The surface that the binder covers on its target, a DUF4878 domain-containing protein from Enterobacterales, is mostly helical. Methionines and glycines lie among lysines, glutamines and a glutamate, and neighbouring loops add further lysines. A 63-residue minibinder meets this surface with its first and third helices. All structures and binding effects described here come from computation, and none should be taken as a laboratory result.

Target sequence: MKKRVSVAMLLIGGILLSGCGEKEPGEVAKDFYLAVEKKDVDKAYGMLYLNDADLNKEMQVKGKLQMIIGESSKSISARGGTKNVEIGEVTMGESTAKVALHVTFKNGTDKNERFNLRQKDKEWKVLLR

Starting binder sequence: SDEAEKQLLYIYAAMLEYVQENGGDRKKLLRLYLRARRYLRKNPEKSDEIMREFTAEFKKKFI

Here is the predicted structure of the unmutated complex.
């Protein structure tokens, strides 16, 4: 059946390319945590969900990130530094996601960090909450 | 340093937005900022501590 060969080629091409190139919400949350840990304000800012009002408030949004970085840096330093960051539970909505990261520290302690994300232009972005 | 002072200014800008939205004494916030900036200029090696203390004082006095 000649039609089956044409459909199979289209499906194979589509299947092979699906999911490549876009970060899942778990990976975005992990990358955001690591950007904050490295004190990379500009990278962390680029990963945020920014509504129209936020786009006129870059200084204020980066100020919020600086406060988060300061608190995170103190907590991480008190625990001897980060050992590992694993993606835990991910809960998907239509255009939203909730991610739990399991973070282990060099002093042997651990904690869960939770993030809310929303899609903008087919990219997952972090909500500051 | 110039980078640390920029970071402190950004933190102050976020705090000022909070006060504008939630109420509070803007002159008091300015005095807190200027004190933090003066300490930063005299002690640039303590920039992380100064920013954390500034944030903690803001939370105590305005939140």
């Amino acid at each position: 059946m000649k039609k089956r060969v044409s459909v199979a080629m289209l499906l194979i091409g589509g299947i092979l390319l699906s999911g490549c190139g876009e970060k899942e919400p778990g990976e975005v949350a992990k990358d955001f945590y690591l950007a904050v840990e490295k004190k990379d304000v500009d990278k962390a800012y680029g990963m945020l969900y920014l509504n129209d009002a936020d786009l006129n408030k870059e200084m204020q949004v980066k100020g919020k990130l600086q406060m988060i970085i300061g608190e995170s840096s103190k907590s991480i330093s008190a625990r001897g530094g980060t050992k590992n960051v694993e993606i835990g539970e991910v809960t998907m909505g239509e255009s939203t996601a909730k991610v739990a990261l399991h973070v282990t520290f060099k002093n042997g302690t651990d904690k869960n960090e939770r993030f809310n994300l929303r899609q903008k232009d087919k990219e997952w972005k972090v909500l500051l909450r | 340093s110039d980078e640390a002072e920029k970071q402190l200014l950004y933190i102050y800008a976020a705090m000022l937005e909070y006060v504008q939205e939630n109420g509070g004494d803007r002159k008091k916030l300015l005095r807190l900022y200027l004190r933090a900036r003066r300490y930063l200029r005299k002690n640039p090696e303590k920039s992380d501590e100064i920013m954390r203390e500034f944030t903690a004082e803001f939370k105590k006095k305005f939140i």

Each candidate is made from the reference, the best design up to that point, and compared with it. Substitutions are always in the binder.

What does Leu9Gln + Arg52Tyr do to the starting design? It is expected to help greatly. Position 9, in the first helix, only grazes the target's Met59 with either side chain. In the third helix, Arg52 lies against the target's Gly70 and Lys74, while Tyr52 lies against Glu71 and Lys74. A ring offers a broad face to those side chains and removes a positive charge beside a lysine, which may explain the gain, though neither substitution is tested alone. Both enter the reference.

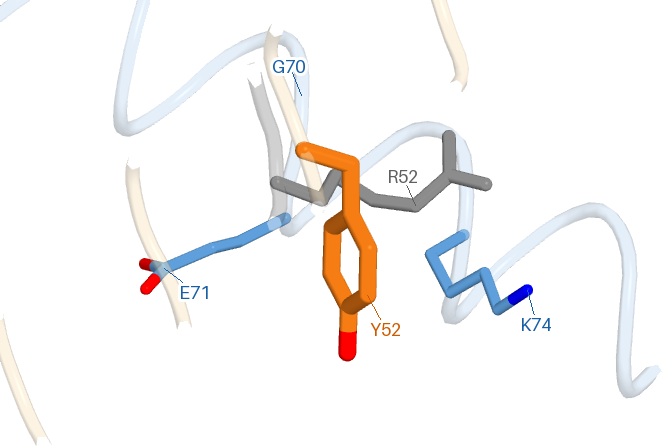
Arg52Tyr beside the target's Gly70, Glu71 and Lys74, with the old side chain gray, the new one orange and target residues blue. Here and below, any dashes link polar atoms that lie close in one sampled model; some don't hold up in repeat predictions, and the text doesn't count them.

How does Tyr10Leu + Glu17Lys, both in the first helix, fare? This pair is expected to hurt badly. In the reference, Tyr10 rests on the target's Met59 and Lys62, and Glu17 touches Gln60 while forming salt bridges to Lys57 and Lys64. The candidate cannot be placed reliably on the target, so its contacts are unknown. Losing the ring and putting a positive charge between lysines could both contribute.

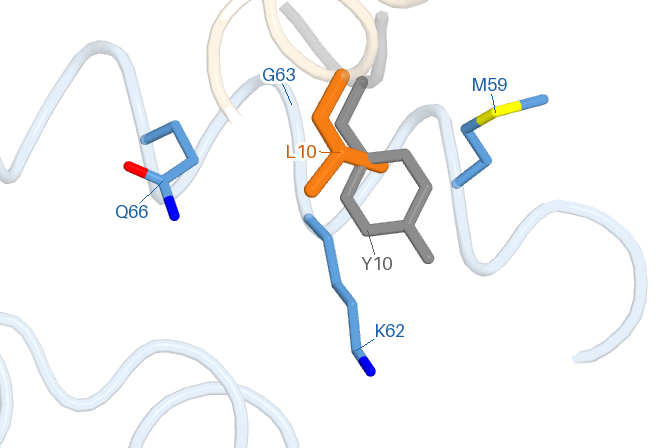
Tyr10Leu with the target's Met59, Lys62, Gly63 and Gln66.

What follows from Glu49Asp in the third helix? It is expected to make little difference. Glu49 has no consistent partner in this reference, whereas the shorter Asp49 forms a salt bridge with the target's Lys74. An exposed ion pair competes with water and may be worth little. The reference keeps Glu49.

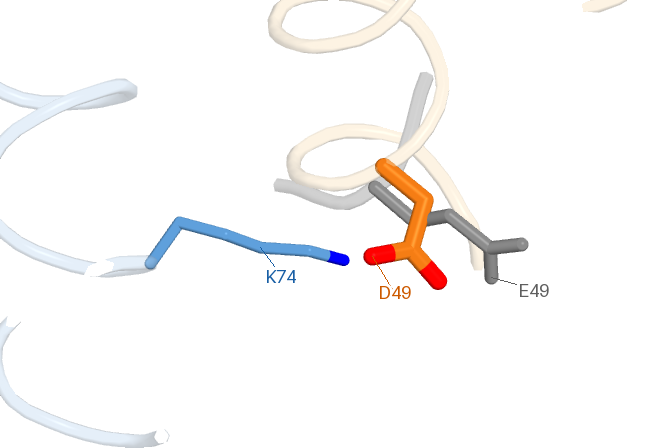
Glu49Asp and the target's Lys74.

What about Tyr10Phe + Glu17Leu? Together they are expected to hurt. Phe10 keeps the tyrosine's contacts with the target's Met59 and Lys62. Leu17 still touches Gln60 but has no charge to pair with Lys57 and Lys64. The missing salt bridges are the likelier cause, although the tyrosine's hydroxyl goes at the same time.

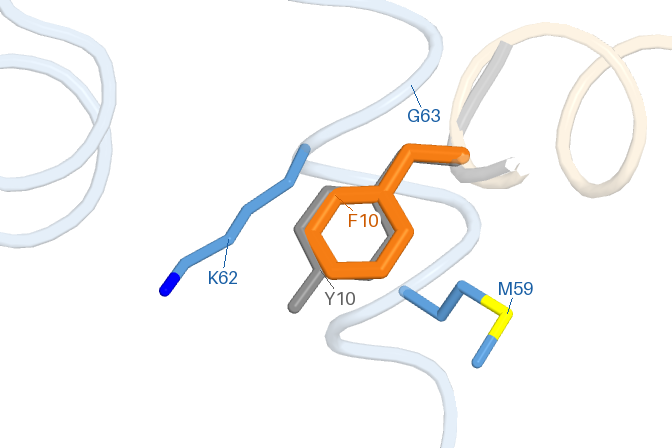
Tyr10Phe with the target's Met59, Lys62 and Gly63.

How does the first helix respond to Met15Phe + Glu17Asp? The combination is expected to hurt severely. Met15 only brushes the target's Met67 in the reference, and the candidate has no dependable bound arrangement to inspect. Aspartate keeps the charge but may be too short to span the target's Lys57 and Lys64, or the rigid phenylalanine may fit poorly. The two possibilities cannot be separated.

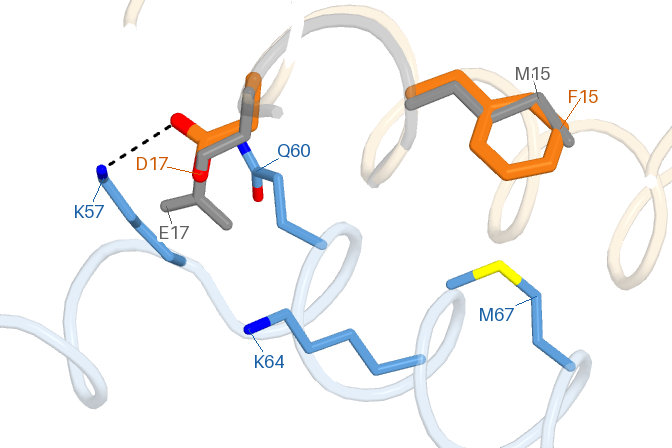
Met15Phe + Glu17Asp with the target's Lys57, Gln60, Lys64 and Met67.

What is the effect of Tyr10Thr + Ala14Leu, one helical turn apart? They are expected to hurt a great deal. Ala14 sits against the target's Gln60, Gly63 and Lys64, where glycine's lack of a side chain lets the helices approach closely. Leucine may wedge them apart, while threonine could cover little of Met59 and Lys62. This remains inference, since the candidate's position on the target is uncertain.

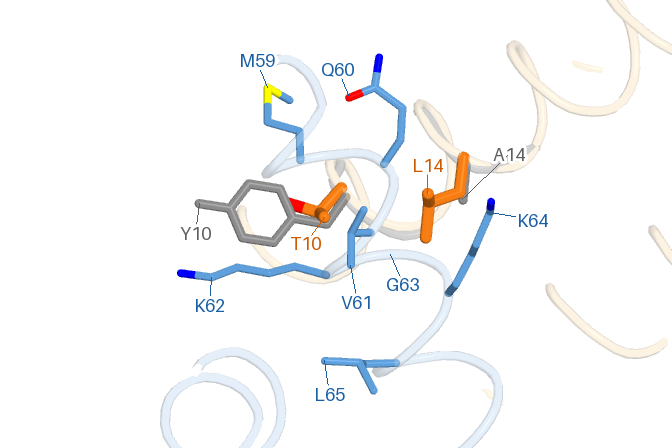
Tyr10Thr + Ala14Leu, laid onto the earlier design's pose, with the target's residues from Met59 to Leu65.

What does Gln7Arg, early in the first helix, bring? It is expected to help. Gln7 touches only the target's Gln66. Arg7 keeps that contact, reaches Val41 and donates a hydrogen bond to the backbone of Lys39, in a loop. The binder's Met51 also settles against Gln66. The longer, positively charged side chain seems to extend the interface, and Arg7 joins the reference.

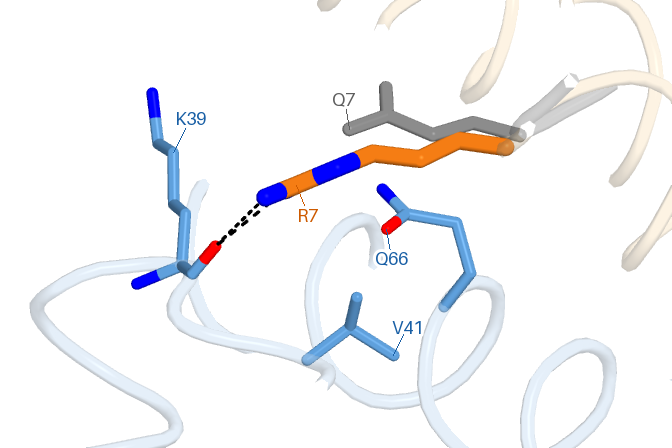
Gln7Arg with the target's Lys39, Val41 and Gln66.

How does Glu17Lys + Thr55Trp compare? It is expected to hurt heavily, and no trustworthy complex emerges. Thr55, in the third helix, rests on the target's Met67 in the reference, and tryptophan may be too bulky there. But the charge facing the target's Lys57 and Lys64 is also reversed, so this candidate cannot establish the tryptophan's own effect.

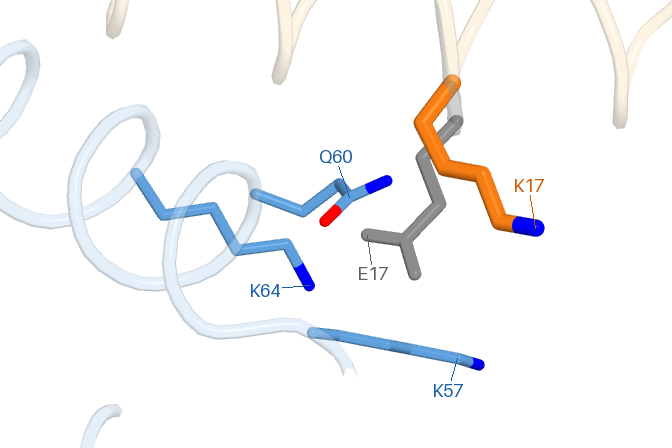
Glu17Lys with the target's Lys57, Gln60 and Lys64.

And Glu17Lys on its own? It too is expected to hurt greatly. Lys17 still touches the target's Gln60, but the salt bridges are gone. The disturbance spreads along the binder's helix: Ala14 leaves Gln60, and Arg7 lets go of Lys39 and Val41. Attraction has probably turned into repulsion. This substitution could by itself account for both earlier pairs that contain it, so those say little about Leu10 or Trp55.

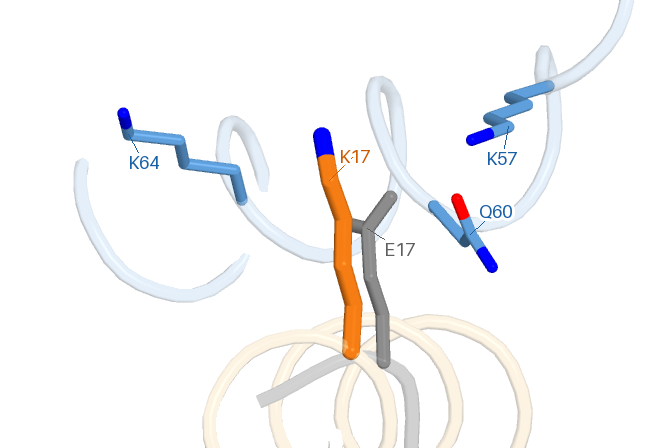
Glu17Lys as a single substitution, with the target's Lys57, Gln60 and Lys64.

What happens with Ala13Met in the first helix? It is expected to leave binding about the same. Met13 touches the target's Met59 and Gln60, as alanine does, and the binder's Gln9 draws closer to Met59. There is apparently room for a longer side chain, but little to gain from it. Ala13 stays.

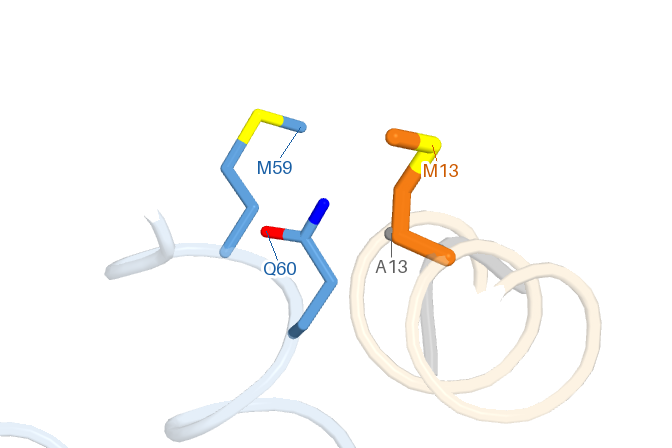
Ala13Met with the target's Met59 and Gln60.

Where does Gln9Asn + Ala14Asn lead? It is expected to hurt substantially. Position 9 remains at the fringe of the target's Met59. Asn14 keeps alanine's neighbours and adds a hydrogen bond to the backbone of Gln60. The binder's Glu21 gains a salt bridge to Lys57, and Glu17 lies closer against that lysine but loses its bridge to Lys64. As with leucine, a larger residue at 14 may disturb a tight fit, though asparagine's poor helix-forming tendency could matter at either position.

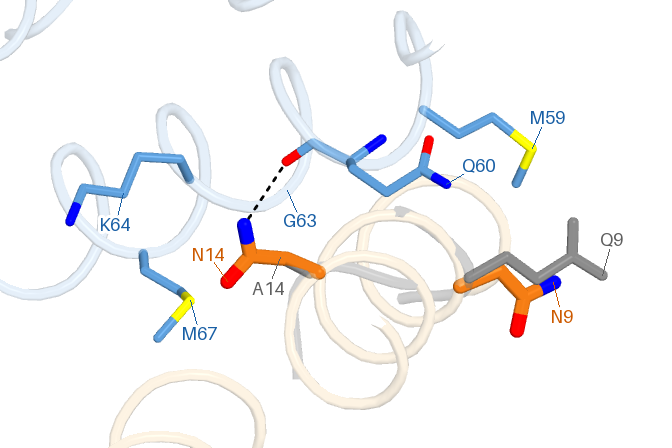
Gln9Asn + Ala14Asn with the target's Met59, Gln60, Gly63, Lys64 and Met67.

What comes of Arg7Lys + Ala56Gln? This pair is expected to help. Lys7 keeps the contact with the target's Gln66 but gives up arginine's hold on Lys39 and Val41. In the third helix, Ala56 has no lasting contact, whereas Gln56 reaches far enough to hydrogen bond with the target's Glu71. That bond is a plausible source of the gain, but neither substitution is isolated. Both pass into the reference.

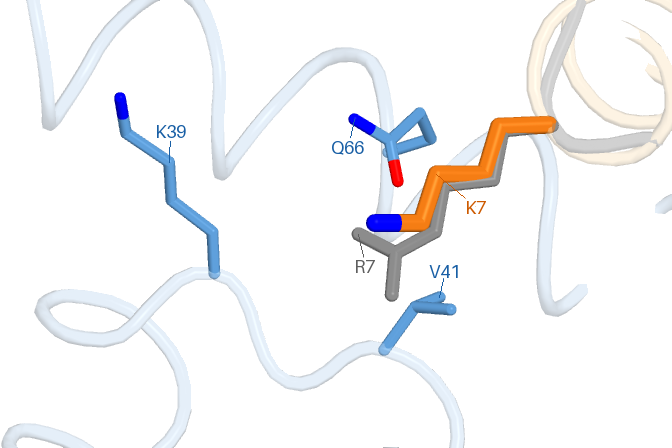
Arg7Lys with the target's Lys39, Val41 and Gln66.

What does the first helix make of Gln9Phe + Tyr10Glu? The pair is expected to hurt. Phe9 makes fuller contact with the target's Met59, while Glu10 retains Met59 but loses Lys62, despite their opposite charges. Elsewhere the binder's Met15 meets Met67, but Ala13 slips from Gln60, Asp48 lies less closely against Lys39, and Met51 leaves Gln66. The binder seems to shift, perhaps for want of the tyrosine ring.

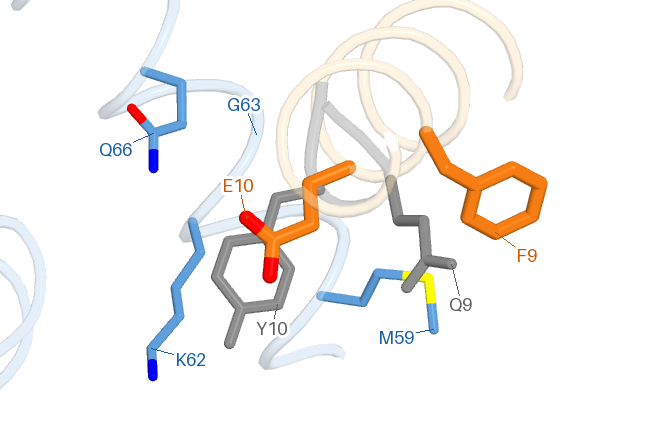
Gln9Phe + Tyr10Glu with the target's Met59, Lys62, Gly63 and Gln66.

What if Lys7Gln restores the starting residue? That is expected to hurt. Both side chains touch the target's Gln66, so the direct contacts do not explain the difference. The binder's Met15 gains Met67, but Asp48 and Met51 lose their snug fit against Lys39 and Gln66. Arginine and lysine each outperform glutamine here, suggesting that length or positive charge matters more than any particular hydrogen bond.

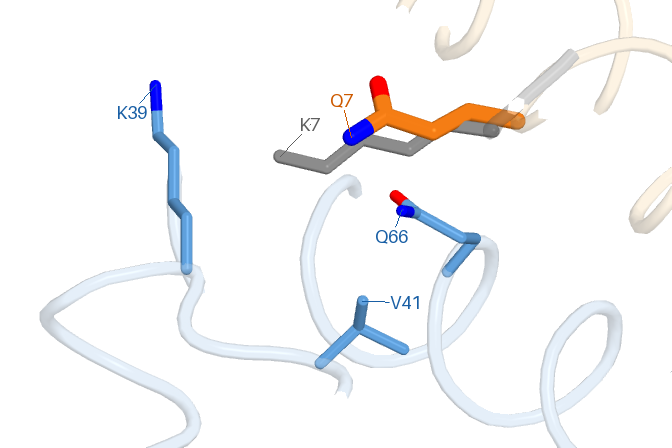
Lys7Gln with the target's Lys39, Val41 and Gln66.

How does Tyr10Val fare alone? It is expected to hurt sharply. Val10 still touches the target's Met59 and Lys62 and adds Gly63, and the binder's Met15 meets Met67. However, Ala13, Asp48 and Met51 loosen from Gln60, Lys39 and Gln66 respectively. A short, branched side chain probably cannot replace the ring's broad surface, and it also suits a helix less well. Touching the same residues does not guarantee the same fit.

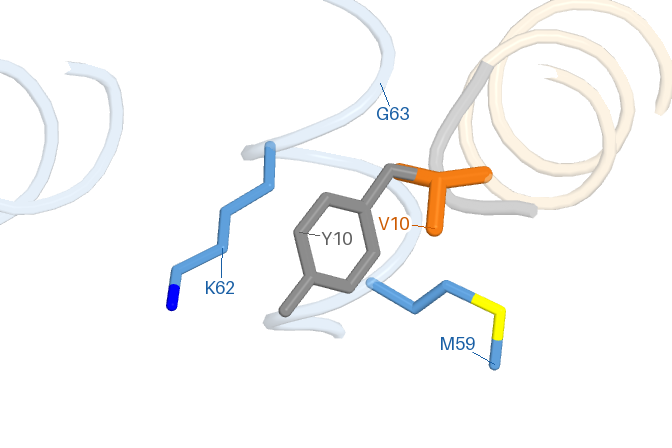
Tyr10Val with the target's Met59, Lys62 and Gly63.

What is the result of Ile11Met + Thr55Val, in the first and third helices? They are expected to have little net effect. Met11 keeps isoleucine's contacts with the target's Gln66 and Met67 and adds Gly63, while Val55 rests on Met67 as threonine does. The binder's Lys6 pairs with the target's Asp42, and Lys7 reaches Val41 and the Lys39 backbone, but Met51 leaves Gln66. Similar side chains appear to cover this patch comparably, and the reference is unchanged.

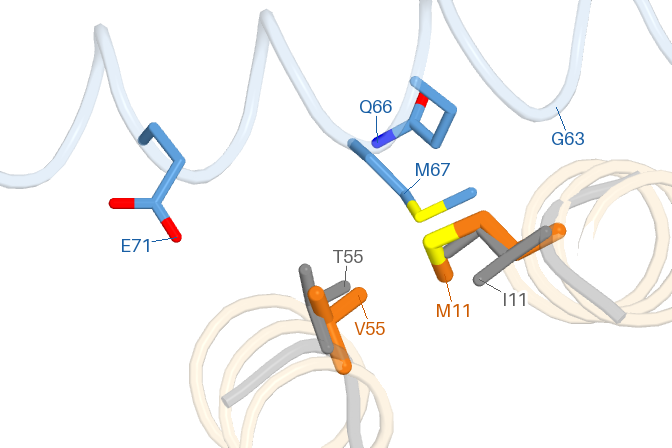
Ile11Met + Thr55Val with the target's Gly63, Gln66, Met67 and Glu71.

The best design overall is therefore the one reached with Arg7Lys + Ala56Gln. Relative to the start it carries Gln7Lys + Leu9Gln + Arg52Tyr + Ala56Gln. Its interface is modelled with confidence, and it is predicted to bind far better than the starting design.

Final binder sequence: SDEAEKKLQYIYAAMLEYVQENGGDRKKLLRLYLRARRYLRKNPEKSDEIMYEFTQEFKKKFI

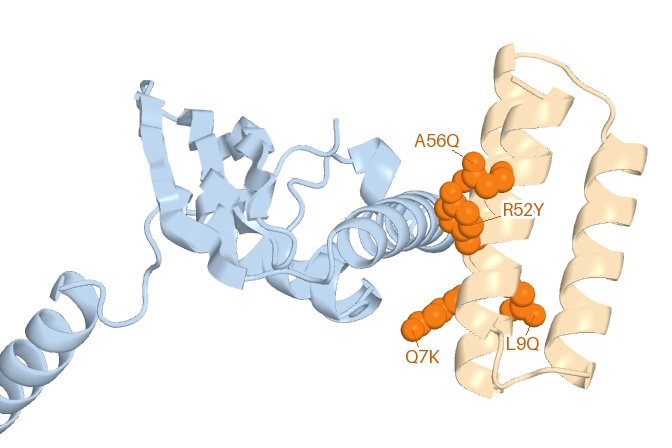
The whole final complex, with the target pale blue, the binder pale orange and the side chains that differ from the start as orange spheres.

On the binder's first helix, the predictions favor glutamate at 17 between the target's Lys57 and Lys64, tyrosine at 10 across Met59 and Lys62, and lysine or arginine at 7 beside Gln66. Single substitutions support each of these. Paired substitutions also suggest keeping a small alanine at 14, opposite Gly63.

On the third helix, they favor tyrosine at 52 over the target's Gly70, Glu71 and Lys74, and glutamine at 56 bonding to Glu71, though each arrives with a partner, Gln9 and Lys7 respectively. The final model also pairs the binder's Asp48, Glu49 and Lys59 with the target's Lys39, Lys74 and Glu71. Moderately sized, largely nonpolar side chains at 11 and 55 cover Met67, and positions 13 and 49 tolerate the alternatives tried.

The predictions argue most clearly against a positive charge at 17 and valine at 10, and more tentatively against other replacements of either residue or extra bulk at 14. They give no reason to value an added contact for its own sake, especially when it comes at the cost of the existing fit.